# Antibody recognition of a helical surface on a Comamonadaceae transcriptional regulator

The target is a helix-turn-helix transcriptional regulator from Comamonadaceae. The site poses a mixed chemical problem: small and greasy side chains lie among glutamines, a histidine and charged residues of both signs. A binder must bury the first group without stranding the second. Every structure here is computed, and every verdict on binding is a prediction read from a modelled interface, not a measurement.

Target sequence: MTRERKSRSEAEAIGFHLQQARKACGYTLEDVQNRTGVNVGQLSRFEAGQFTFITDNLQKFMNLLQESNVPVERHPQLVQRFAALLDRSPQHKVAATALIAALECLQ

Starting antibody, heavy-chain and light-chain variable domains: VH: EVQLVESGGGLVQPGGSLRLSCAASGFTFSFYDMNWVRQAPGKGLEWVSYITRNGASTYYADSVKGRFTISRDNAKNSLYLQMNSLRAEDTAVYYCARGDLLFTGFSWTYYFSYWGQGTLVTVSS VL: DIVMTQSPLSLPVTPGEPASISCRSSQSLLLSNGYNFLDWYLQKPGQSPQLLIYLASTRFSGVPDRFSGSGSGTDFTLKISRVEAEDVGVYYCMQSFRGYTFGQGTRLEIK

Here is the predicted structure of the unmutated complex.
């Protein structure tokens, strides 16, 4: 639970970023309500920056967006480099596949 | 290879209209939010408009709000900017730009990873 | 609105020498999660802009190590440790804290 007061400027920035992320996930405010239990009116106020603290309900909204696998290119430069490596030779493809398997064993 | 190619620029009189297009290739267009950014001759860059990947939400700079309309057709891999009630200050090179979202651990950030070569719009009598 | 101010507006440099470009915002770009929402772009002559630095200090893929970003809050700096001929162009900072606003640009030229 955070007790740090957010300035109006920061709250508006957080709200702006939350709205962008929610829409990028393809969620309506009702979708977020159904998944978090936070009512649509409160979610709308969060996106408008109408808060002073990161409350439990605001944290639920943030957690939902962080947990969602948005169909967006993540780390696009790294993915492009990896794809090029897979295509360079059969030996690179085999080695890269083995590397991924090894990394998947990490906790 | 990511490519963005703008078209539709030209000379138009004040109060006129013009429609810009941006053809996208080399990536899955429907996975990315898209932007228009403009640059007046000899001047700096100005963000103009943003549209979400599904086309459902749009955002505009105050200087163009109510006059410009951004849209997209994901089936055609195309982005559009309808410019109405044009003014001399709208004279600029217009770039389409791909908006990339990145997780920063517990918030999101945006950067413009790929840009087209631009199309010139001249608004003069 | 957030106003971005760059200095100098013109920066002549000798190849091999360092360069430093300043960007100041009218409001803090620092979010309480520790990130600054400031990017740097380069527009080479006759070209469209290209991304160099995002989140104030993180180099974009393929950007040489000689480029570095620093600063926090309202004051940010782009440094080039050793200028090369290919580095000429106009450098823009941009805030993404709330909306998107570019600085007016800094033209880097070879003496």
């Amino acid at each position: 639970m955070t007790r740090e007061r957010k300035s109006r400027s920061e709250a508006e920035a957080i709200g702006f970023h939350l709205q962008q992320a929610r829409k990028a996930c393809g969620y309506t405010l009702e979708d977020v309500q159904n998944r978090t239990g936070v009512n649509v009116g409160q979610l709308s106020r969060f996106e408008a920056g109408q808060f002073t603290f990161i409350t439990d309900n605001l944290q639920k909204f943030m957690n939902l967006l962080q947990e969602s696998n948005v169909p967006v290119e993540r780390h696009p430069q790294l993915v492009q480099r990896f794809a090029a490596l897979l295509d360079r030779s059969p030996q690179h493809k085999v080695a890269a596949t083995a590397l991924i398997a090894a990394l998947e064993c990490l906790q | 290879e990511v490519q963005l190619v703008e078209s539709g620029g030209g000379l138009v009189q004040p109060g006129g209209s013009l429609r810009l297009s941006c053809a996208a290739s080399g990536f899955t267009f429907s996975f990315y939010d898209m932007n228009w950014v403009r640059q007046a001759p000899g001047k700096g860059l100005e963000w103009v408009s943003y549209i979400t990947r599904n086309g459902a939400s749009t955002y505009y700079a105050d200087s163009v709000k109510g006059r410009f309309t951004i849209s997209r057709d994901n089936a055609k891999n195309s982005l559009y900017l309808q410019m109405n009630s044009l003014r001399a200050e709208d004279t600029a090179v217009y770039y389409c730009a791909r908006g990339d979202l990145l997780f920063t651990g517990f918030s999101w950030t945006y950067y413009f990873s790929y840009w087209g070569q631009g199309t010139l719009v001249t608004v003069s009598s | 609105d957030i106003v971005m101010t760059q200095s100098p507006l013109s920066l002549p440099v000798t190849p091999g020498e360092p360069a430093s470009i300043s960007c100041r915002s009218s409001q803090s770009l620092l979010l309480s999660n520790g990130y600054n929402f400031l990017d740097w772009y380069l527009q080479k002559p006759g070209q469209s802009p290209q991304l160099l630095i995002y989140l104030a200090s993180t180099r974009f893929s393929g950007v040489p190590d000689r480029f570095s970003g620093s600063g926090s809050g309202t004051d940010f700096t782009l440094k080039i440790s050793r200028v090369e001929a290919e580095d000429v162009g106009v450098y823009y900072c941009m805030q993404s804290f709330r909306g998107y606003t570019f600085g007016q640009g800094t033209r880097l030229e070879i003496k």

Residues are numbered sequentially along each chain. In the starting model, the heavy-chain lies along target residues Q20, A21 and K23, while the light-chain covers S9, E10, E12, A13 and H17. Each mutant below carries one edit to the best design so far, and the edit is kept only if the prediction improves.

## 1. Heavy-chain T52→S

This CDR-H2 edit is predicted to be helpful, and it is carried forward. T52 rests against target K23, whereas S52 sits against target A24. The whole pose shifts, bringing heavy-chain F31 to V72 and moving L101 from V72 to A21. The smaller side chain may permit this resettling, though the shift makes its own contribution hard to separate.

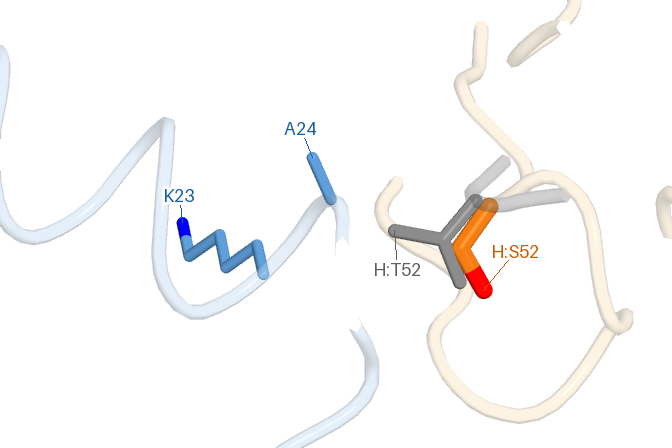
Close-up of heavy-chain T52→S, old side chain gray and new one orange, with target K23 and A24 in blue; the old binder is laid onto the new pose. Each close-up shows one of several predicted models, with close polar atoms joined by dashes; the text goes by what most predictions agree on, which may be fewer bonds.

## 2. Heavy-chain F106→D

The edit, in CDR-H3, is predicted to be harmful and is dropped. F106 is buried against target I14 and M62; D106 has no lasting contact with the target. Heavy-chain S107 also loses its hydrogen bond to H17, and light-chain L31 leaves I14. A likely reason is that a charged side chain suits this hydrophobic patch poorly.

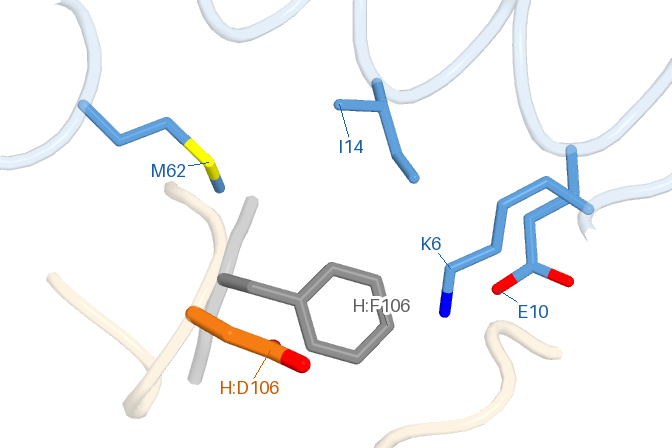
Close-up of heavy-chain F106→D with target K6, E10, I14 and M62.

## 3. Heavy-chain R53→Y

Replacing this CDR-H2 arginine is predicted to be strongly harmful, so R53 stays. In the best design so far, R53 only grazes target A24 and N69. With Y53, the model finds no binding arrangement it can trust. Such light contacts do not explain so large a loss.

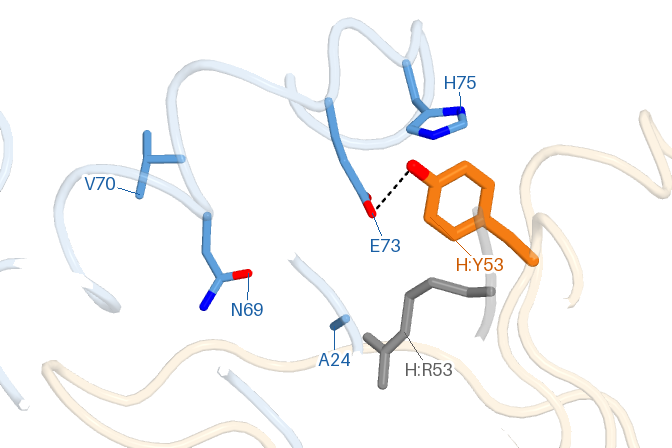
Close-up of heavy-chain R53→Y with target A24, N69, V70, E73 and H75.

## 4. Light-chain F37→T

In CDR-L1, this edit is predicted to be strongly harmful; F37 is retained. The phenylalanine lies against target H17, and the threonine mutant yields no reliable pose. The probable cause is the loss of a broad aromatic surface, which a small, partly polar side chain cannot replace.

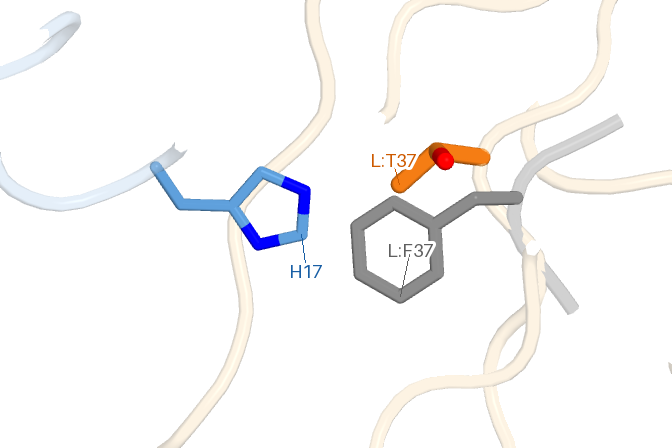
Close-up of light-chain F37→T with target H17, the mutant laid onto the earlier design's pose.

## 5. Heavy-chain A56→W

Here a small CDR-H2 residue becomes a very large one, and the edit is predicted to be harmful. It is not kept. A56 merely brushes target G26, while W56 makes firm contact with it. Elsewhere, heavy-chain F31 loses its contact with V72. The added bulk seems to gain little from a glycine, which has no side chain to offer.

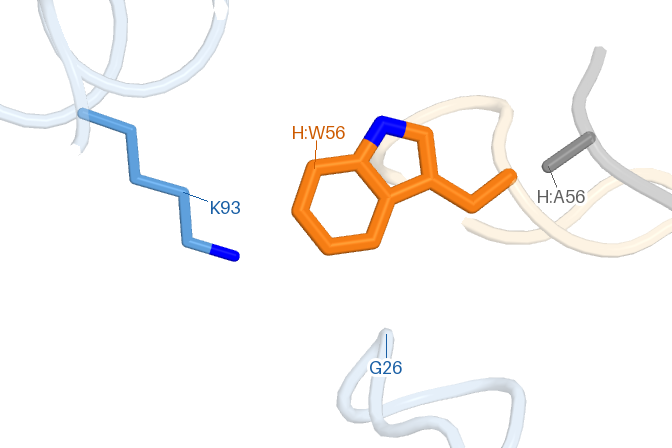
Close-up of heavy-chain A56→W with target G26 and K93.

## 6. Light-chain F97→D

This CDR-L3 edit is predicted to be strongly harmful, and F97 remains. Its ring covers target S9 and A13, while its backbone hydrogen-bonds to H17. No dependable pose survives with D97. Aspartate is smaller and charged, so it is presumably a poor substitute for an aromatic ring against A13.

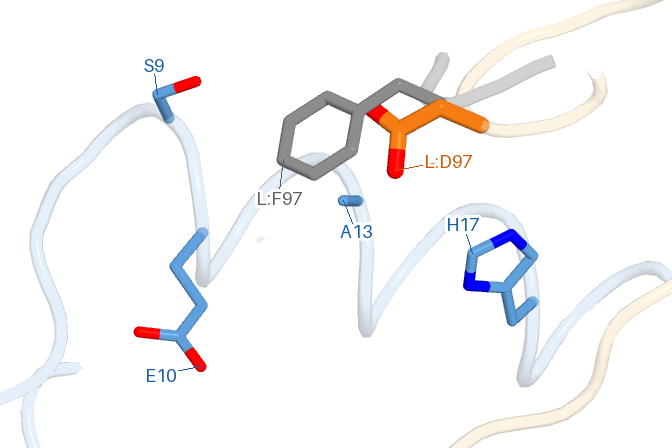
Close-up of light-chain F97→D with target S9, E10, A13 and H17.

## 7. Heavy-chain S57→T

Though it adds only a methyl group in CDR-H2, the edit is predicted to be harmful and goes no further. S57 touches target K23. T57 keeps that contact and adds a side-chain hydrogen bond to the K23 backbone. On contacts alone the mutant should look at least as good, so they leave the result unexplained.

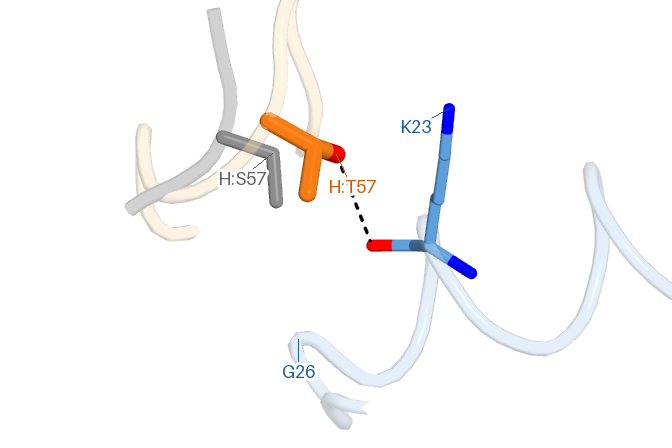
Close-up of heavy-chain S57→T with target K23 and G26.

## 8. Light-chain F37→Y

At the CDR-L1 position already tried as threonine, tyrosine is predicted to be helpful and joins the best design so far. Both F37 and Y37 lie against target H17, and heavy-chain F106 newly reaches I54. Keeping the aromatic ring plausibly preserves the H17 contact. What the added hydroxyl contributes is unclear, since it forms no hydrogen bond to the target in the model.

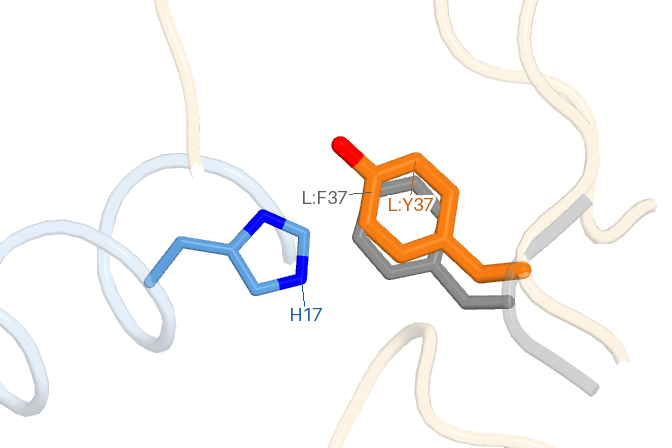
Close-up of light-chain F37→Y with target H17.

## 9. Heavy-chain Y110→I

Swapping this CDR-H3 tyrosine for isoleucine is predicted to be harmful, and Y110 is kept. Both residues sit against target Q20, so the contact partner does not change. Isoleucine is smaller and lacks the aromatic ring and hydroxyl, which may make it a weaker partner for the glutamine.

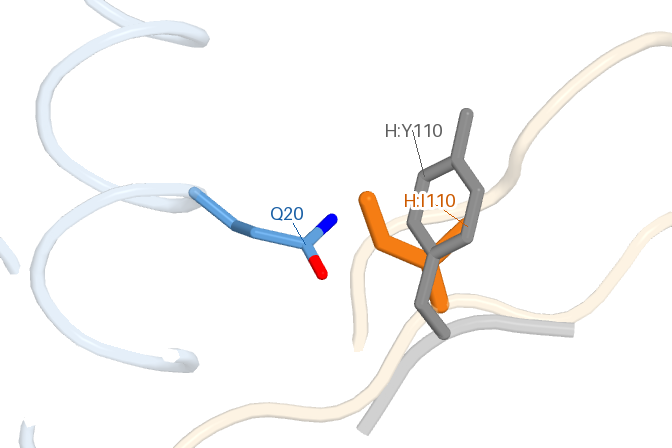
Close-up of heavy-chain Y110→I with target Q20.

## 10. Heavy-chain F103→Y

The outcome of this CDR-H3 edit is neutral: it is predicted to be harmless, and the best design so far keeps F103. The phenylalanine rests on target Q66. Y103 does the same and adds a hydrogen bond to Q66. That polar gain fits a glutamine, but the prediction gives it no visible value.

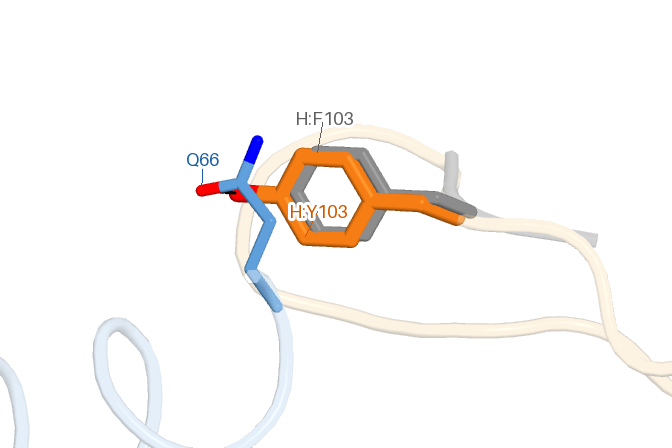
Close-up of heavy-chain F103→Y with target Q66.

## 11. Heavy-chain L101→F

Enlarging this CDR-H3 side chain is predicted to be strongly harmful, so L101 stays. Leucine lies against target A21 and N69; F101 instead meets Q20, A21 and A24. Meanwhile, the backbone of heavy-chain W108 loses its hydrogen bond to H17, and light-chain F97 leaves S9. The larger ring may gain its own contacts by disturbing its neighbours'.

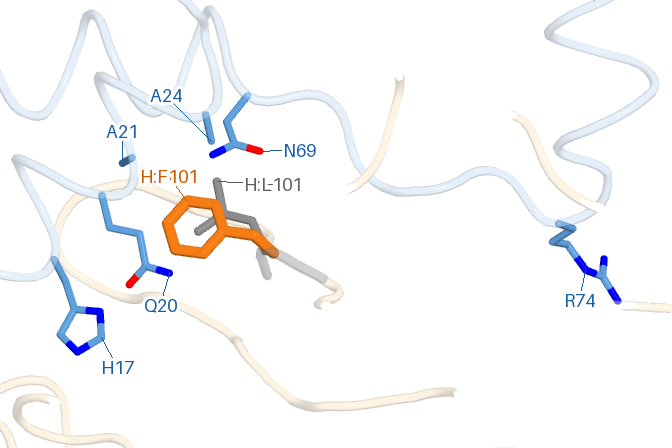
Close-up of heavy-chain L101→F with target H17, Q20, A21, A24, N69 and R74.

## 12. Heavy-chain D33→M

This edit exchanges a charged CDR-H1 residue for a hydrophobic one. It is predicted to be helpful and is carried forward. D33 hardly meets target A24, but M33 lies firmly against it. Heavy-chain S52 also contacts A24, and Y50 now reaches Q20 and K23. The cost is a hydrogen bond from light-chain Q27 to S9. An uncharged side chain probably suits the alanine better.

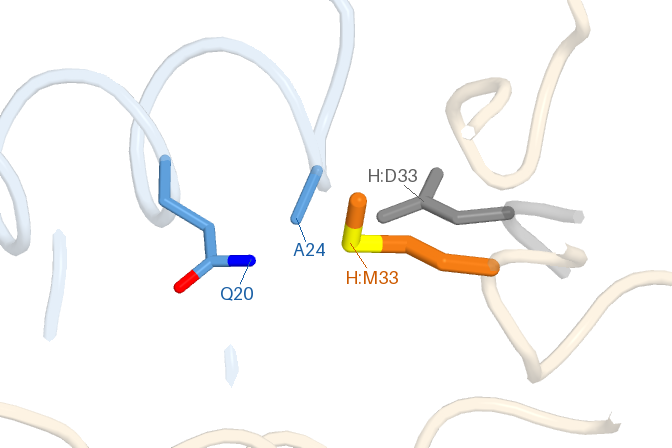
Close-up of heavy-chain D33→M with target Q20 and A24.

## 13. Heavy-chain F103→Y, on the M33 background

Repeated in the updated design, this CDR-H3 edit is again predicted to be harmless, and F103 is left in place. Both side chains rest on target Q66, this time with no hydrogen bond from Y103. Heavy-chain Y59 gains a contact with K23. The aromatic ring, common to both residues, seems to be enough here.

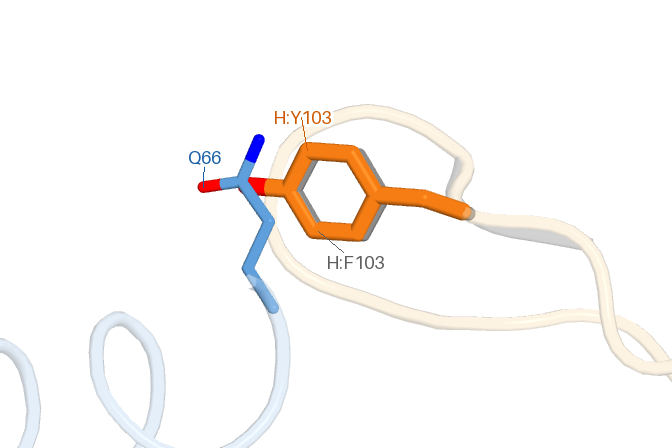
Close-up of heavy-chain F103→Y on the M33 background with target Q66.

## 14. Heavy-chain R53→Y, on the M33 background

Also a repeat, this CDR-H2 edit is once more predicted to be strongly harmful and is rejected. R53 is now better engaged: it lies against target A24, pairs with it backbone to backbone, and hydrogen-bonds to N69. Y53 contacts A24, C25 and V70 but has neither hydrogen bond. Heavy-chain Y50 also loses K23. The wider nonpolar contact apparently does not repay the lost polar ones.

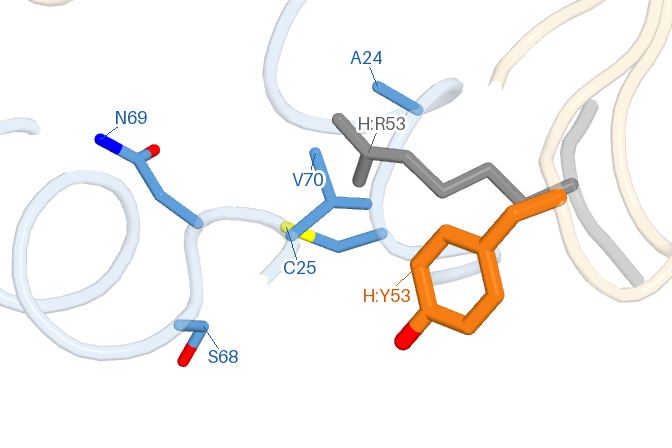
Close-up of heavy-chain R53→Y on the M33 background with target A24, C25, S68, N69 and V70.

## 15. Light-chain Y37→F

Reversing the earlier CDR-L1 edit is predicted to be harmless, and Y37 is retained. Either ring rests against target H17. Heavy-chain Y32 gains a hydrogen bond to E73, while Y50 loses Q20. The shared aromatic ring appears to matter more than the hydroxyl, whose earlier advantage does not reappear in this background.

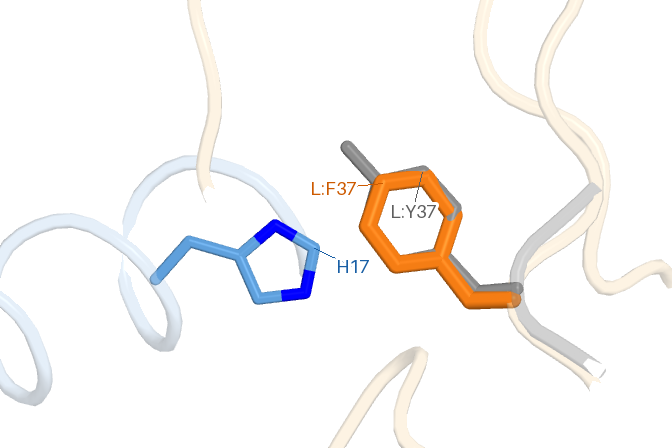
Close-up of light-chain Y37→F with target H17.

## 16. Heavy-chain F31→N

Although it removes an aromatic ring from CDR-H1, this edit is predicted to be harmless; F31 is kept. The phenylalanine touches target V72 and Q80, and N31 has no stable contact with the target. This packing at the edge of the listed contacts therefore seems to add little to the predicted binding.

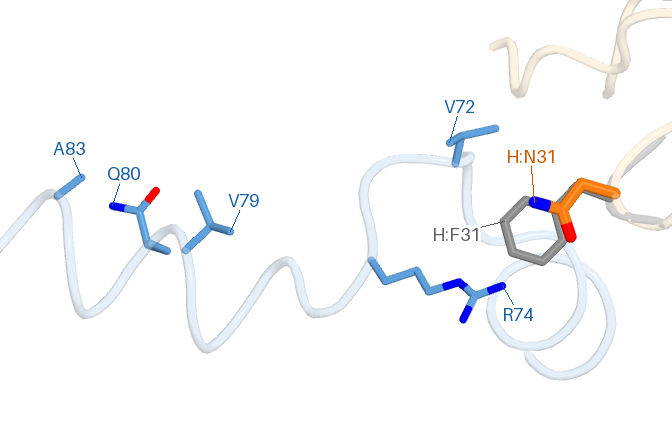
Close-up of heavy-chain F31→N with target V72, R74, V79, Q80 and A83.

## 17. Heavy-chain R53→S

At this CDR-H2 position, serine too is predicted to be strongly harmful, and R53 remains. The arginine's packing on target A24, its backbone pairing there and its hydrogen bond to N69 all disappear. S53 offers one side-chain hydrogen bond to the A24 backbone. Serine is probably too short to replace the arginine's contacts.

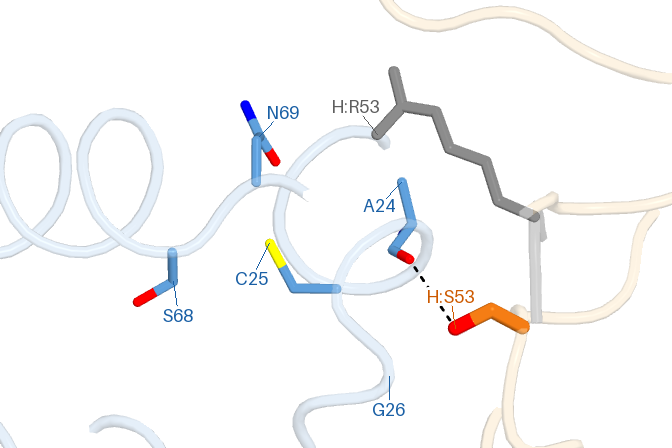
Close-up of heavy-chain R53→S with target A24, C25, G26, S68 and N69.

## The overall best design

The overall best design combines heavy-chain T52→S and D33→M with light-chain F37→Y. Against the starting antibody, the combination is predicted to be strongly helpful. Whether it binds in reality is unknown.

Final antibody, heavy-chain and light-chain variable domains: VH: EVQLVESGGGLVQPGGSLRLSCAASGFTFSFYMMNWVRQAPGKGLEWVSYISRNGASTYYADSVKGRFTISRDNAKNSLYLQMNSLRAEDTAVYYCARGDLLFTGFSWTYYFSYWGQGTLVTVSS VL: DIVMTQSPLSLPVTPGEPASISCRSSQSLLLSNGYNYLDWYLQKPGQSPQLLIYLASTRFSGVPDRFSGSGSGTDFTLKISRVEAEDVGVYYCMQSFRGYTFGQGTRLEIK

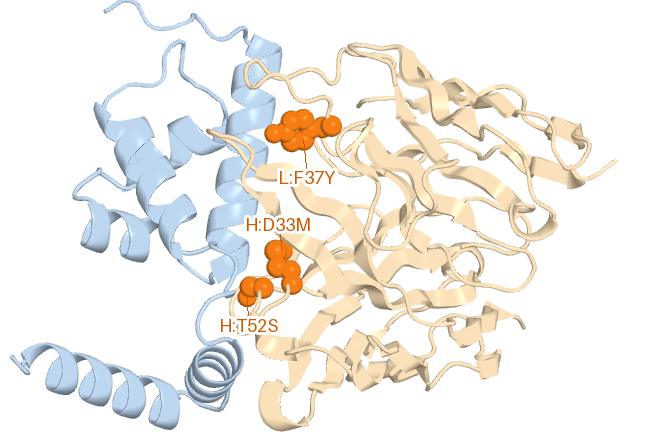
The whole final complex, target pale blue and binder pale orange, with side chains that differ from the start shown as orange spheres.

## What this target wants from a binder

The predictions favor hydrophobic or aromatic side chains where the target is greasy. Heavy-chain F106 faces I14 and M62, and aspartate fails there. Light-chain F97 covers S9 and A13, where aspartate fails badly. Light-chain position 37 wants an aromatic ring against H17: phenylalanine and tyrosine both serve, with any preference uncertain, while threonine does not.

Around A24, the predictions favor a compact, uncharged heavy-chain surface, with M33 over aspartate and S52 over threonine, although the latter comes with a shift in pose. R53 beside them is best left alone, since tyrosine and serine both cost heavily. Its contacts with A24 and N69 offer a partial reason.

Over Q20 and Q66, heavy-chain Y110 is favored over isoleucine, and position 103 accepts phenylalanine or tyrosine. Heavy-chain F31, near V72 and Q80, looks replaceable.

What to avoid is charge against the hydrophobic patches and bulk where the fit is already close: L101→F and A56→W both lose ground. Even S57→T does, for reasons the contacts do not show. New contacts alone are thus a poor guide; an edit must also preserve those around it.